A leucine on a surface loop of the target sits where the binder's CDR1, CDR3 and framework converge. The target is a Bacteroidota protein containing a translation elongation factor EFTu/EF1A C-terminal domain, and the binder is a nanobody. Nothing here is measured: every structure and every effect on binding is a model's prediction.

Target sequence: METKQADFIATLTYRTKEQGGRKTAAVSGYRPQVKFDFDEMQTSGQQTFIDRKLVFPGDTVDAEIKIIAVEYFENKLTEGMEFKFMEGPTTIGTGKIKHILNERLKKASR

Starting nanobody: QVQLQESGGGLVQPGSSLRLSCAASGFTFSIRDMHWVRQAPGKGPEWVSSIDNGGRKTNYATSVKGRFSISRDNPSKTLYLQMNSLRPEDSAVYYCAAEALPWEDPYGGGILYRGQGTQVTVSS

Predicted starting complex, target first:
């Protein structure tokens, strides 16, 4: 895997259709809103799936994540941090940061 | 009215070949990337293969690579899956699926349409 453009790698868990997730599979390029617990602001977060072409409701997958509003999240992220991904008000799934690739996002040691 | 109609399934013995077809109508077939997906009883769906809108870039799941071949004929709006050297683990309902275009999904990449499926059963 080459990760030159992504901000972080996360393990994503998609809700099932019965849990209120998507009705159909997602493909790479899917960009739901990402919400972290520390901030009510959401940002678009494009998912590029690792070793998968389609991700079905109920699947768990590793993905490269690229967020749009990097400047608002500088020094805010840690490996192991959890987040939700959303279509409007609807939670589609959850993610857990596995590796932060964009060093500007890493929470500074203080 | 959008339709995807799969056909060509059947009951065959291991080592046999089958050719699945998917007839599309009600949307512009030639501009969409297309997929085959399968689902065995009691299991979740499994991606099998994909082909880009021009028919030049194809991809396969590891479990079928070298045995299955995806193709499309845009003038006839038909997607195909040639399945050779069939194994019992290939038994499933096979669905064709069409990707959404950018203006059809505000969040980007997703499957928009799926057919009703065609049953493939490989058993002795």
């Amino acid at each position: 895997m080459e990760t030159k453009q992504a901000d972080f790698i996360a393990t994503l868990t998609y809700r099932t259709k019965e849990q209120g997730g998507r009705k159909t599979a997602a493909v790479s390029g899917y960009r739901p809103q990402v919400k972290f617990d520390f901030d009510e602001m959401q940002t678009s977060g494009q998912q590029t799936f690792i070793d998968r072409k389609l991700v079905f409701p109920g699947d768990t997958v590793d993905a490269e994540i690229k967020i749009i509003a990097v400047e608002y999240f500088e020094n805010k992220l840690t490996e192991g941090m959890e987040f939700k991904f959303m279509e409007g008000p609807t939670t589609i799934g959850t993610g857990k940061i596995k590796h932060i690739l964009n060093e500007r996002l890493k929470k500074a040691s203080r | 009215q959008v339709q995807l109609q799969e056909s060509g399934g059947g009951l065959v013995q291991p080592g046999s070949s089958l050719r699945l077809s998917c007839a599309a109508s009600g949307f512009t077939f030639s501009i969409r990337d297309m997929h085959w997906v399968r689902q065995a009883p009691g299991k979740g769906p499994e991606w099998v293969s994909s082909i880009d809108n021009g028919g030049r870039k194809t991809n396969y799941a590891t479990s079928v690579k070298g045995r299955f071949s995806i193709s499309r004929d845009n003038p006839s709006k038909t997607l195909y899956l040639q399945m050779n050297s069939l194994r019992p683990e290939d038994s499933a309902v096979y669905y064709c699926a069409a990707e959404a275009l950018p203006w059809e999904d505000p969040y980007g990449g997703g499957i928009l349409y799926r057919g009703q499926g065609t049953q493939v059963t490989v058993s002795s």

Numbering runs sequentially along each chain, without an antibody scheme. The leucine is target Leu54, touched by binder His35, Trp47 and Ile111. Nearby, binder Val37 and Pro45 rest on target Phe56, while binder Trp47 and Asn59 meet target Lys53. CDR3 runs along the target loop from Thr24 to Arg31, making backbone hydrogen bonds. Each variant edits the best nanobody so far, called the parent.

Begin with Gly109Pro, in CDR3, where the glycine makes a backbone-to-backbone hydrogen bond with target Val27. The edit leaves the predicted hold on the target tighter than the parent's. Proline keeps the bond and adds packing against target Val27 and Gly29. Its ring probably helps by supplying nonpolar surface and restricting the backbone to a suitable shape. This variant becomes the parent.

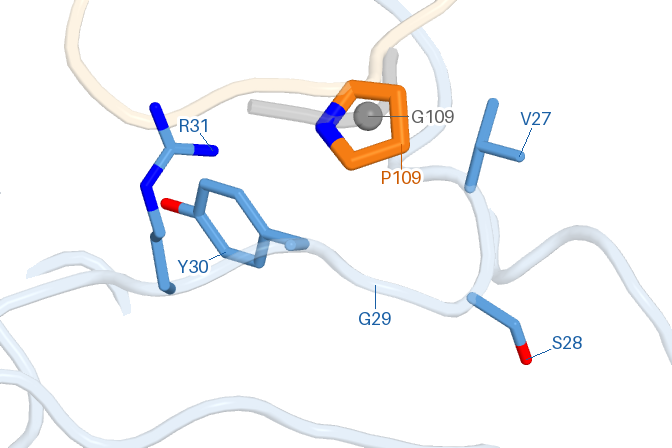
Gly109Pro beside target Val27 to Arg31, with the old residue gray, the new one orange and the target's residues blue. In every panel, a dashed line is a polar contact in that particular model; the discussion ignores those that don't recur across predictions.

Tyr107Asp+Pro109Ala replaces that proline and a CDR3 tyrosine, which lies against target Tyr30 and Glu87 and hydrogen-bonds to the backbone of Arg31 and Gly88. The pair is a large loss for predicted binding. Aspartate only grazes target Arg31, alanine bonds through its backbone to Arg22 instead of Val27, and binder Ile111 loses touch with Val27. Removing both rings probably strips away too much packing, so the parent stays.

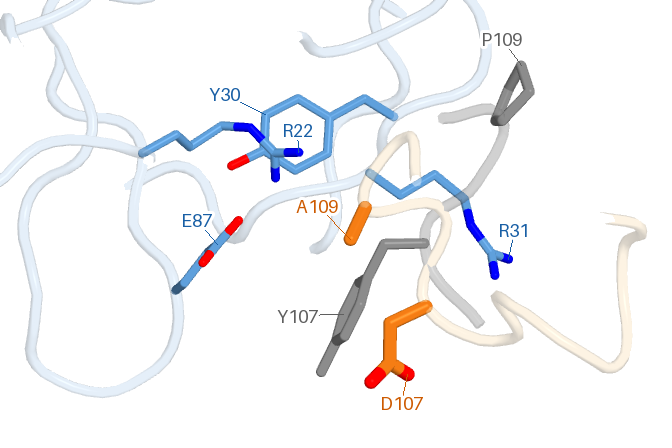
Tyr107Asp+Pro109Ala near target Arg22, Tyr30, Arg31 and Glu87, with the parent laid onto the new pose.

Asp105Ser+Gly108Pro changes CDR3 residues that only brush target Arg22 and Arg31, respectively. The bottom line is much poorer predicted binding. Serine finds no steady partner, proline skims target Tyr30 and Arg31, and binder Tyr107 loses its backbone bond to Arg31. Proline may bend its neighbor out of line, although the edits are not tested separately.

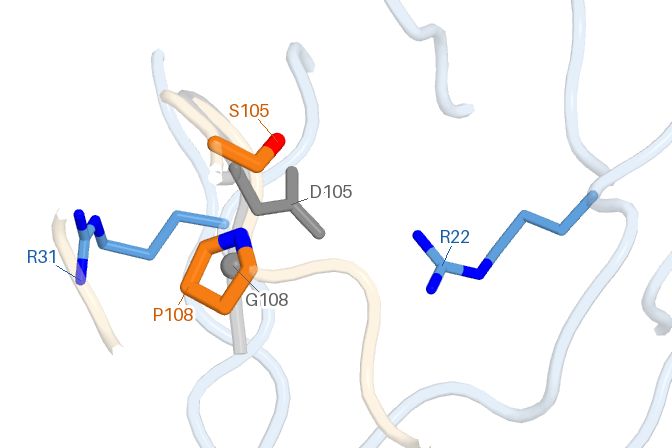
Asp105Ser+Gly108Pro with target Arg22 and Arg31.

Ala100His+Leu112Lys alters two CDR3 positions with no steady contact on the target. The modelled hold comes out tighter than the parent's. Neither new side chain makes a lasting contact either, so the contacts do not explain the gain, and neither edit can be singled out. Both are carried forward.

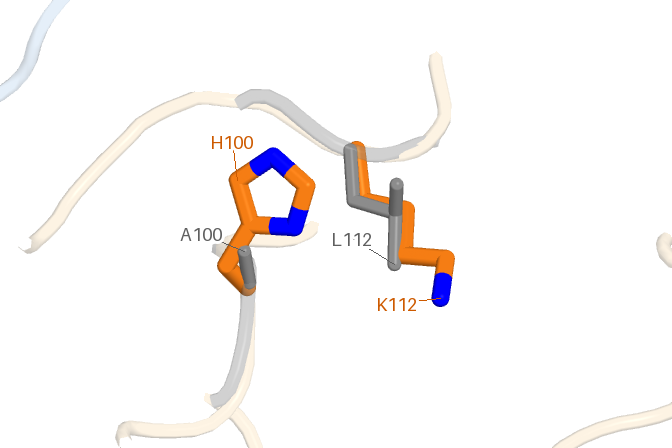
Ala100His+Leu112Lys, with no target residue close enough to draw.

In Pro106Ala+Pro109Leu, the first proline grazes target Arg31, while the second bonds to Val27 and by now lies against Val27, Gly29 and Tyr30. The result is a large computed loss for binding. Alanine still grazes Arg31, but leucine keeps only the bond and packing with Val27. Binder Ile111 also loses its bond to target Thr24 and its packing on Ala25, which suggests that one or both prolines help position the rest of the loop.

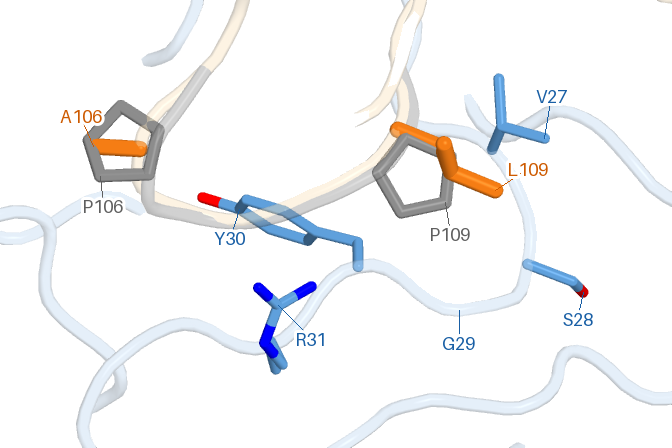
Pro106Ala+Pro109Leu along target Val27 to Arg31.

Ile111Thr changes a CDR3 residue whose backbone bonds to target Thr24 and Ala25 and whose side chain nestles among Ala25, Val27 and Leu54. Bottom line: predicted binding is much poorer. Threonine keeps the backbone bonds, still touches Leu54 and adds a hydrogen bond to Ala25, but gives up packing on Ala25 and Val27. In this nonpolar spot, an extra polar bond apparently cannot repay the missing hydrocarbon.

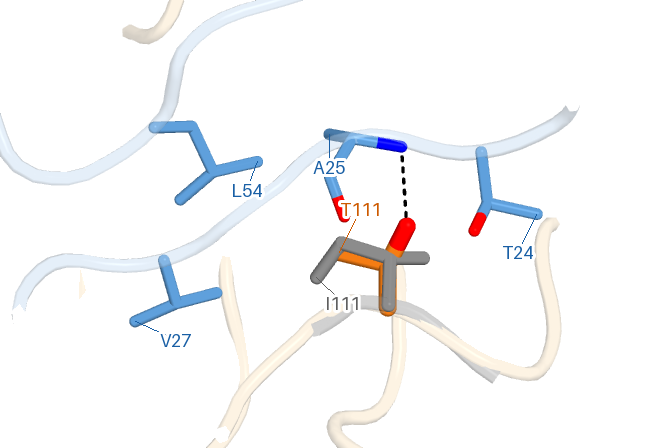
Ile111Thr among target Thr24, Ala25, Val27 and Leu54.

Gly108Trp+Pro109Asp replaces the glycine near target Arg31 and the proline on Val27, Gly29 and Tyr30. It leaves the predicted hold far looser. The pose shifts: tryptophan takes over the proline's contacts, and aspartate forms a salt bridge with target Arg22 and a hydrogen bond with Thr24. Binder Tyr107 gains a backbone bond to Arg22 but parts from target Tyr30, Arg31 and Glu87. Displacing the tyrosine probably costs more than the new contacts return.

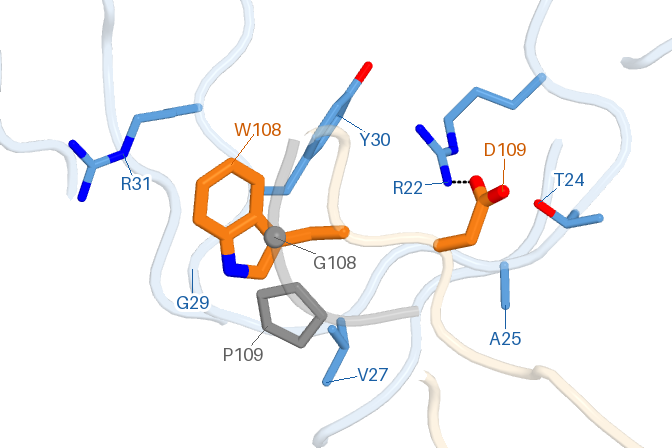
Gly108Trp+Pro109Asp near target Arg22, Thr24, Val27, Gly29 and Tyr30, with the parent laid onto the new pose.

Tyr107Phe+Ile111Asp removes the hydroxyl from the tyrosine that bonds to target Gly88 and replaces the isoleucine on Ala25, Val27 and Leu54. This is a heavy loss for predicted binding. The model cannot place the binder reliably, so there are no new contacts to read. A charge in the isoleucine's nonpolar niche is a plausible cause, and the missing hydroxyl may contribute.

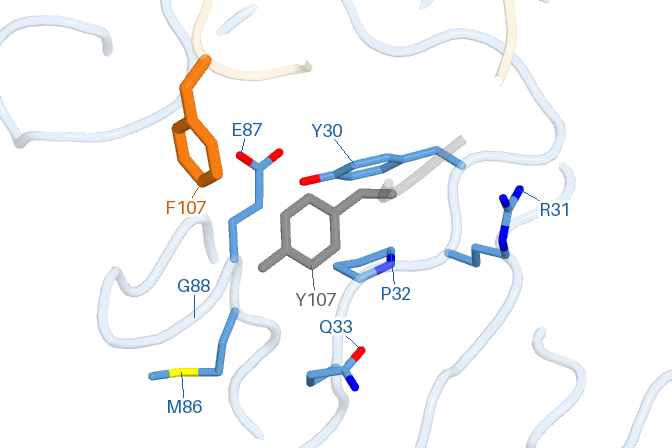
Tyr107Phe laid onto the parent's pose, near target Tyr30, Arg31, Pro32, Glu87 and Gly88.

Gly110Asp adds a side chain where CDR3 lightly touches target Arg22, Ala25, Ala26 and Val27. The upshot is poorer computed binding. Aspartate makes a salt bridge with Arg22 and a hydrogen bond with target Thr24, but binder Pro109 and Ile111 lose their backbone bonds to the target. Satisfying the carboxylate seems to pull the two backbones out of alignment.

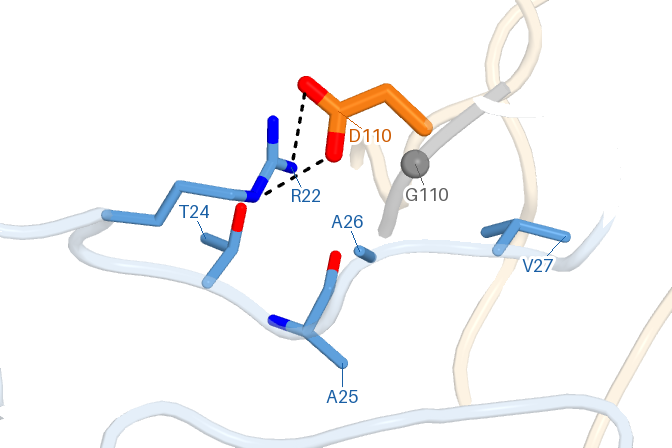
Gly110Asp with target Arg22 and Thr24 to Val27.

Asp105Asn+Gly110Val changes the same lightly touching glycine, along with an aspartate that now has no steady partner. The predicted hold is tighter than the parent's. Asparagine stays free, valine settles against target Arg22, Ala26 and Tyr30, and binder Tyr107 gains contact with target Pro32. Valine plausibly fills a gap without disturbing the backbone bonds, though its share of the gain is not isolated. Both edits join the parent.

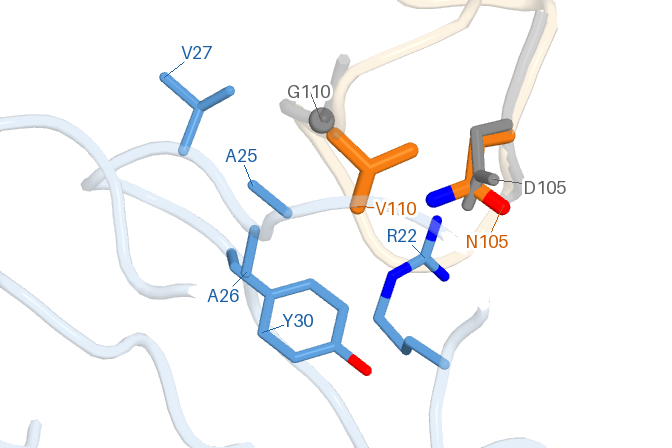
Asp105Asn+Gly110Val with target Arg22, Ala25, Ala26, Val27 and Tyr30.

Now take Pro109Leu alone, replacing the ring that lies on target Val27, Gly29 and Tyr30. It is a large loss for modelled binding. Leucine retains the backbone bond and touches Val27 and Gly29, but misses Tyr30. So large an effect from so modest a change in contacts suggests that proline's shape and stiffness matter beyond its hydrophobicity.

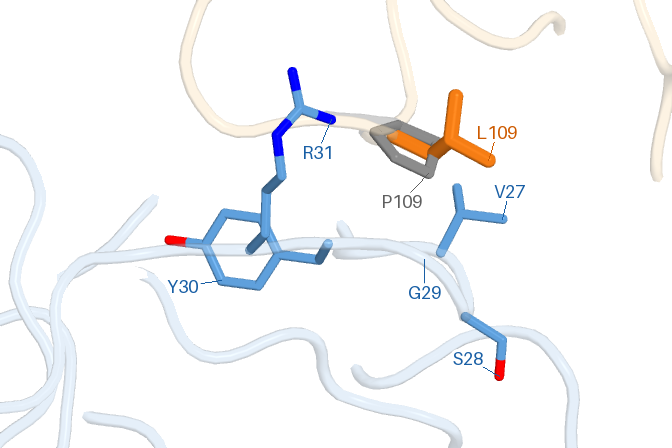
Pro109Leu beside target Val27 to Arg31.

Asn59Trp is in CDR2, where the asparagine leans on target Lys53. Bottom line: predicted binding is essentially unaffected. Tryptophan leans on the same lysine, and binder Ser50 now does too. There appears to be room for bulk here but little reward for it, and the parent keeps asparagine.

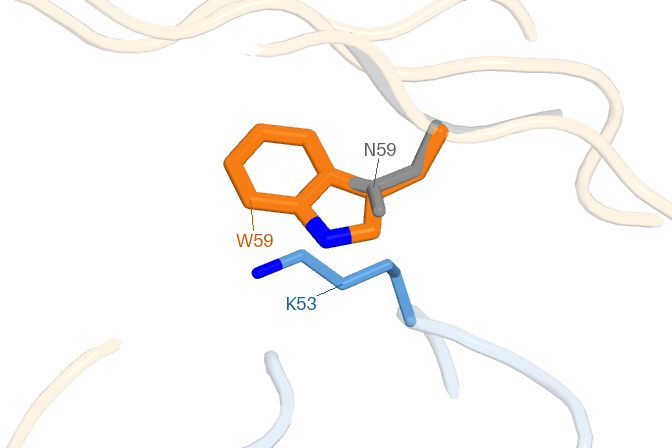
Asn59Trp beside target Lys53.

His35Ile replaces the CDR1 histidine that rests on target Leu54. It leaves the computed hold looser. Isoleucine also rests on Leu54, so the contacts do not account for the difference. Histidine's flat, polar ring may simply fit its surroundings better than a branched hydrocarbon.

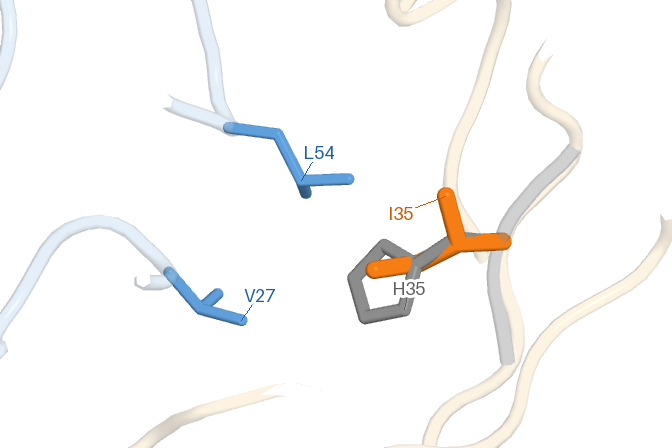
His35Ile with target Val27 and Leu54.

His35Ile+Ile111Phe changes two neighbors of target Leu54, the second of which also touches Ala25 and Val27. The combination is a large predicted loss for binding, and no dependable pose emerges. Since His35Ile alone costs less, phenylalanine probably adds to the damage, perhaps because its ring is too large for the isoleucine's niche.

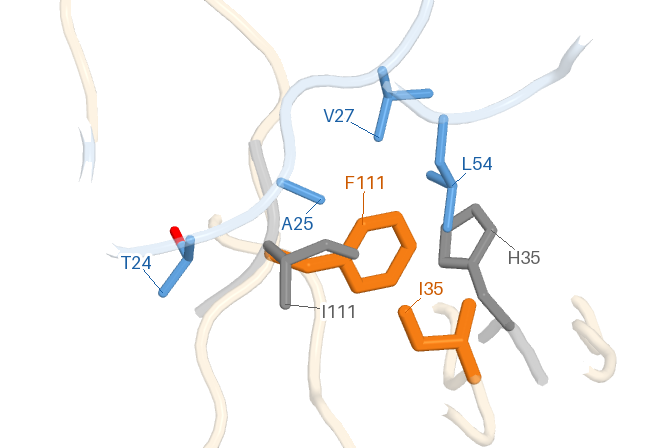
His35Ile+Ile111Phe with target Thr24, Ala25, Val27 and Leu54.

Tyr107Thr+Pro109Thr replaces the tyrosine lying on target Tyr30, Pro32 and Glu87 and the proline on Val27, Gly29 and Tyr30. The bottom line is far poorer predicted binding. The binder's placement is too uncertain to assign contacts. Small polar threonines presumably reproduce neither the tyrosine's reach nor the proline's constraint on the backbone.

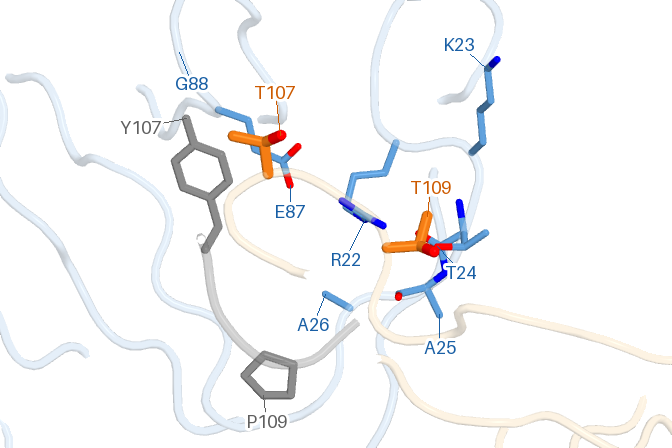
Tyr107Thr+Pro109Thr laid onto the parent's pose, with target Arg22 to Ala26, Glu87 and Gly88.

Tyr107Met+Val110Lys changes that same tyrosine and the valine against target Arg22, Ala26 and Tyr30. The expected hold is much looser. Methionine keeps the backbone bond to target Arg31 and contact with Glu87, but loses Tyr30, Pro32 and Gly88. Lysine touches Tyr30 and forms a salt bridge with Glu87, yet lies against the positive Arg22. Binder Pro106 gains a bond to Arg31, while binder Pro109 slips off Tyr30. Lost packing and charge repulsion may both contribute.

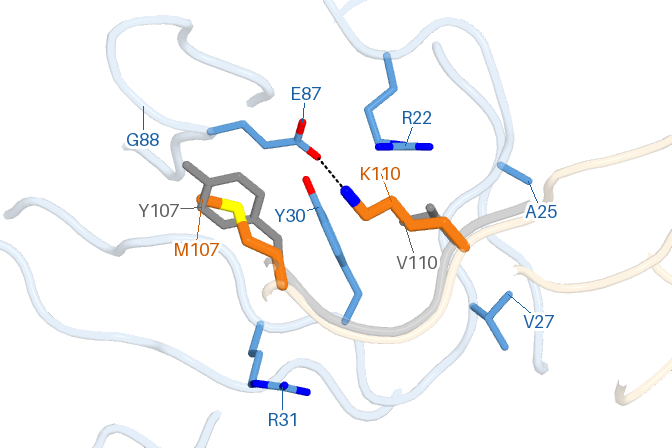
Tyr107Met+Val110Lys near target Arg22, Tyr30, Arg31, Glu87 and Gly88.

Tyr107Glu+Ile111Asn edits the tyrosine beside target Tyr30, Pro32 and Glu87 and the isoleucine among Ala25, Val27 and Leu54. It is a severe loss for computed binding, with no trustworthy pose. Glutamate would bring a negative charge toward Glu87, and asparagine a polar group into a nonpolar patch; either could be responsible.

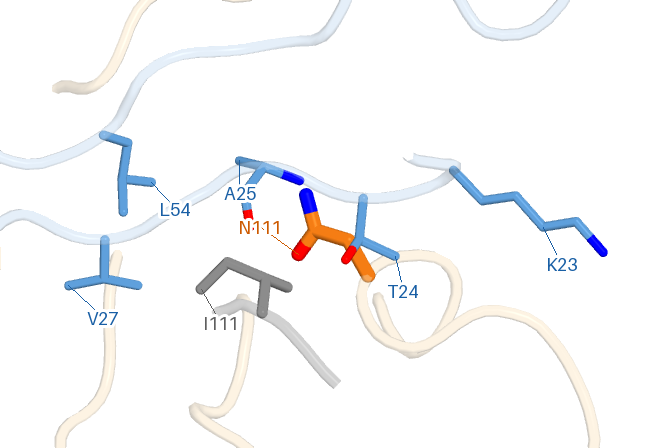
Ile111Asn laid onto the parent's pose, near target Thr24, Ala25, Val27 and Leu54.

Ser50Asp+Gly108Gln changes a CDR2 serine just within reach of target Lys53 and the CDR3 glycine that brushes target Arg31. Overall, predicted binding is much poorer. Aspartate forms a salt bridge with Lys53, glutamine's backbone bonds to Arg31, and binder Tyr107 gains packing on Arg31, while binder Pro109 loses target Tyr30. These mostly added contacts explain the result poorly. The loop may need glycine's flexibility at 108, or burying the aspartate may be costly.

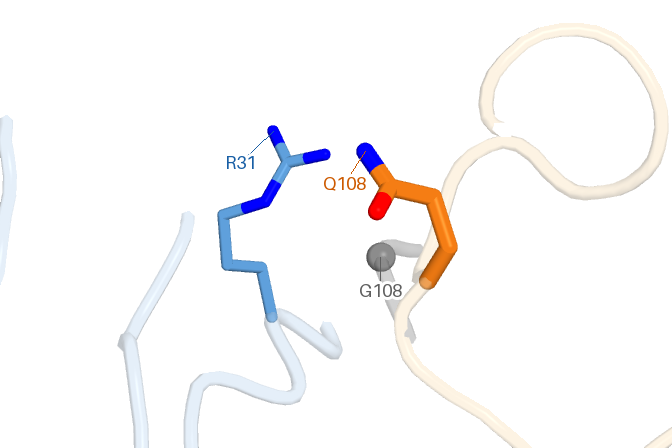
Gly108Gln beside target Arg31.

Ile31Leu+Lys57Tyr edits binder positions in CDR1 and CDR2 that have no steady target contact. It leaves the predicted hold about as it was. The new residues do not engage the target either, which fits the neutral result, and neither is kept.

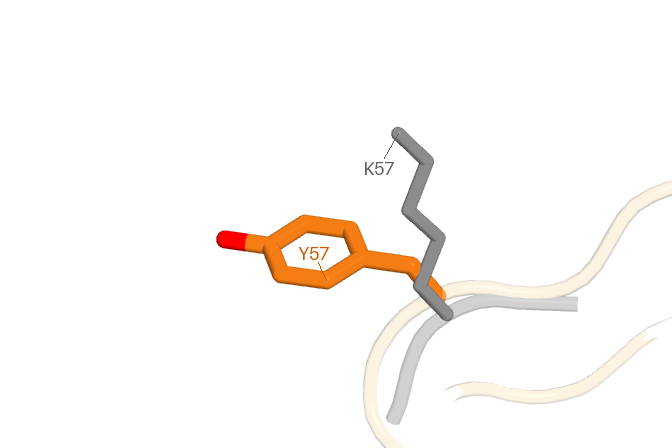
Lys57Tyr, with no target residue close enough to draw.

The best design overall is Ala100His+Asp105Asn+Gly109Pro+Gly110Val+Leu112Lys. It is predicted to bind far better than the starting nanobody, and its interface is modelled with confidence.

Final nanobody: QVQLQESGGGLVQPGSSLRLSCAASGFTFSIRDMHWVRQAPGKGPEWVSSIDNGGRKTNYATSVKGRFSISRDNPSKTLYLQMNSLRPEDSAVYYCAAEHLPWENPYGPVIKYRGQGTQVTVSS

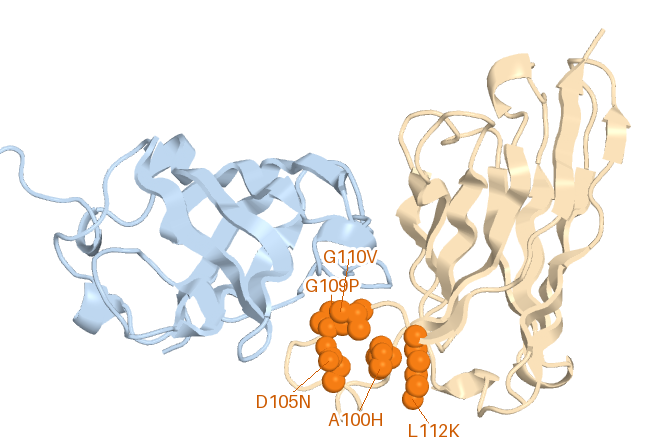
The final complex, with the target pale blue, the binder pale orange and the side chains that differ from the start as orange spheres.

Against this target, the predictions favor a CDR3 whose backbone bonds to target Thr24, Ala25, Val27 and Arg31, supported by closely fitting side chains. The clearest preferences, backed by single edits, are binder proline at 109, against target Val27, Gly29 and Tyr30, and isoleucine at 111, among target Ala25, Val27 and Leu54. Paired edits also point to tyrosine at binder position 107, glycine at 108 and a compact nonpolar residue such as valine at 110. Binder His100 and Lys112 help as a pair, for reasons the contacts do not reveal.

Outside CDR3, the predictions prefer histidine to isoleucine at binder position 35, beside target Leu54, and accept either asparagine or tryptophan at 59. Framework Val37, Pro45 and Trp47 cover the target loop around Leu54 and Phe56, though no variant tests them. The changes to avoid are those that put charge at binder positions 107 to 111, make 111 polar or bulky, or win a salt bridge at the expense of CDR3's backbone bonds and packing.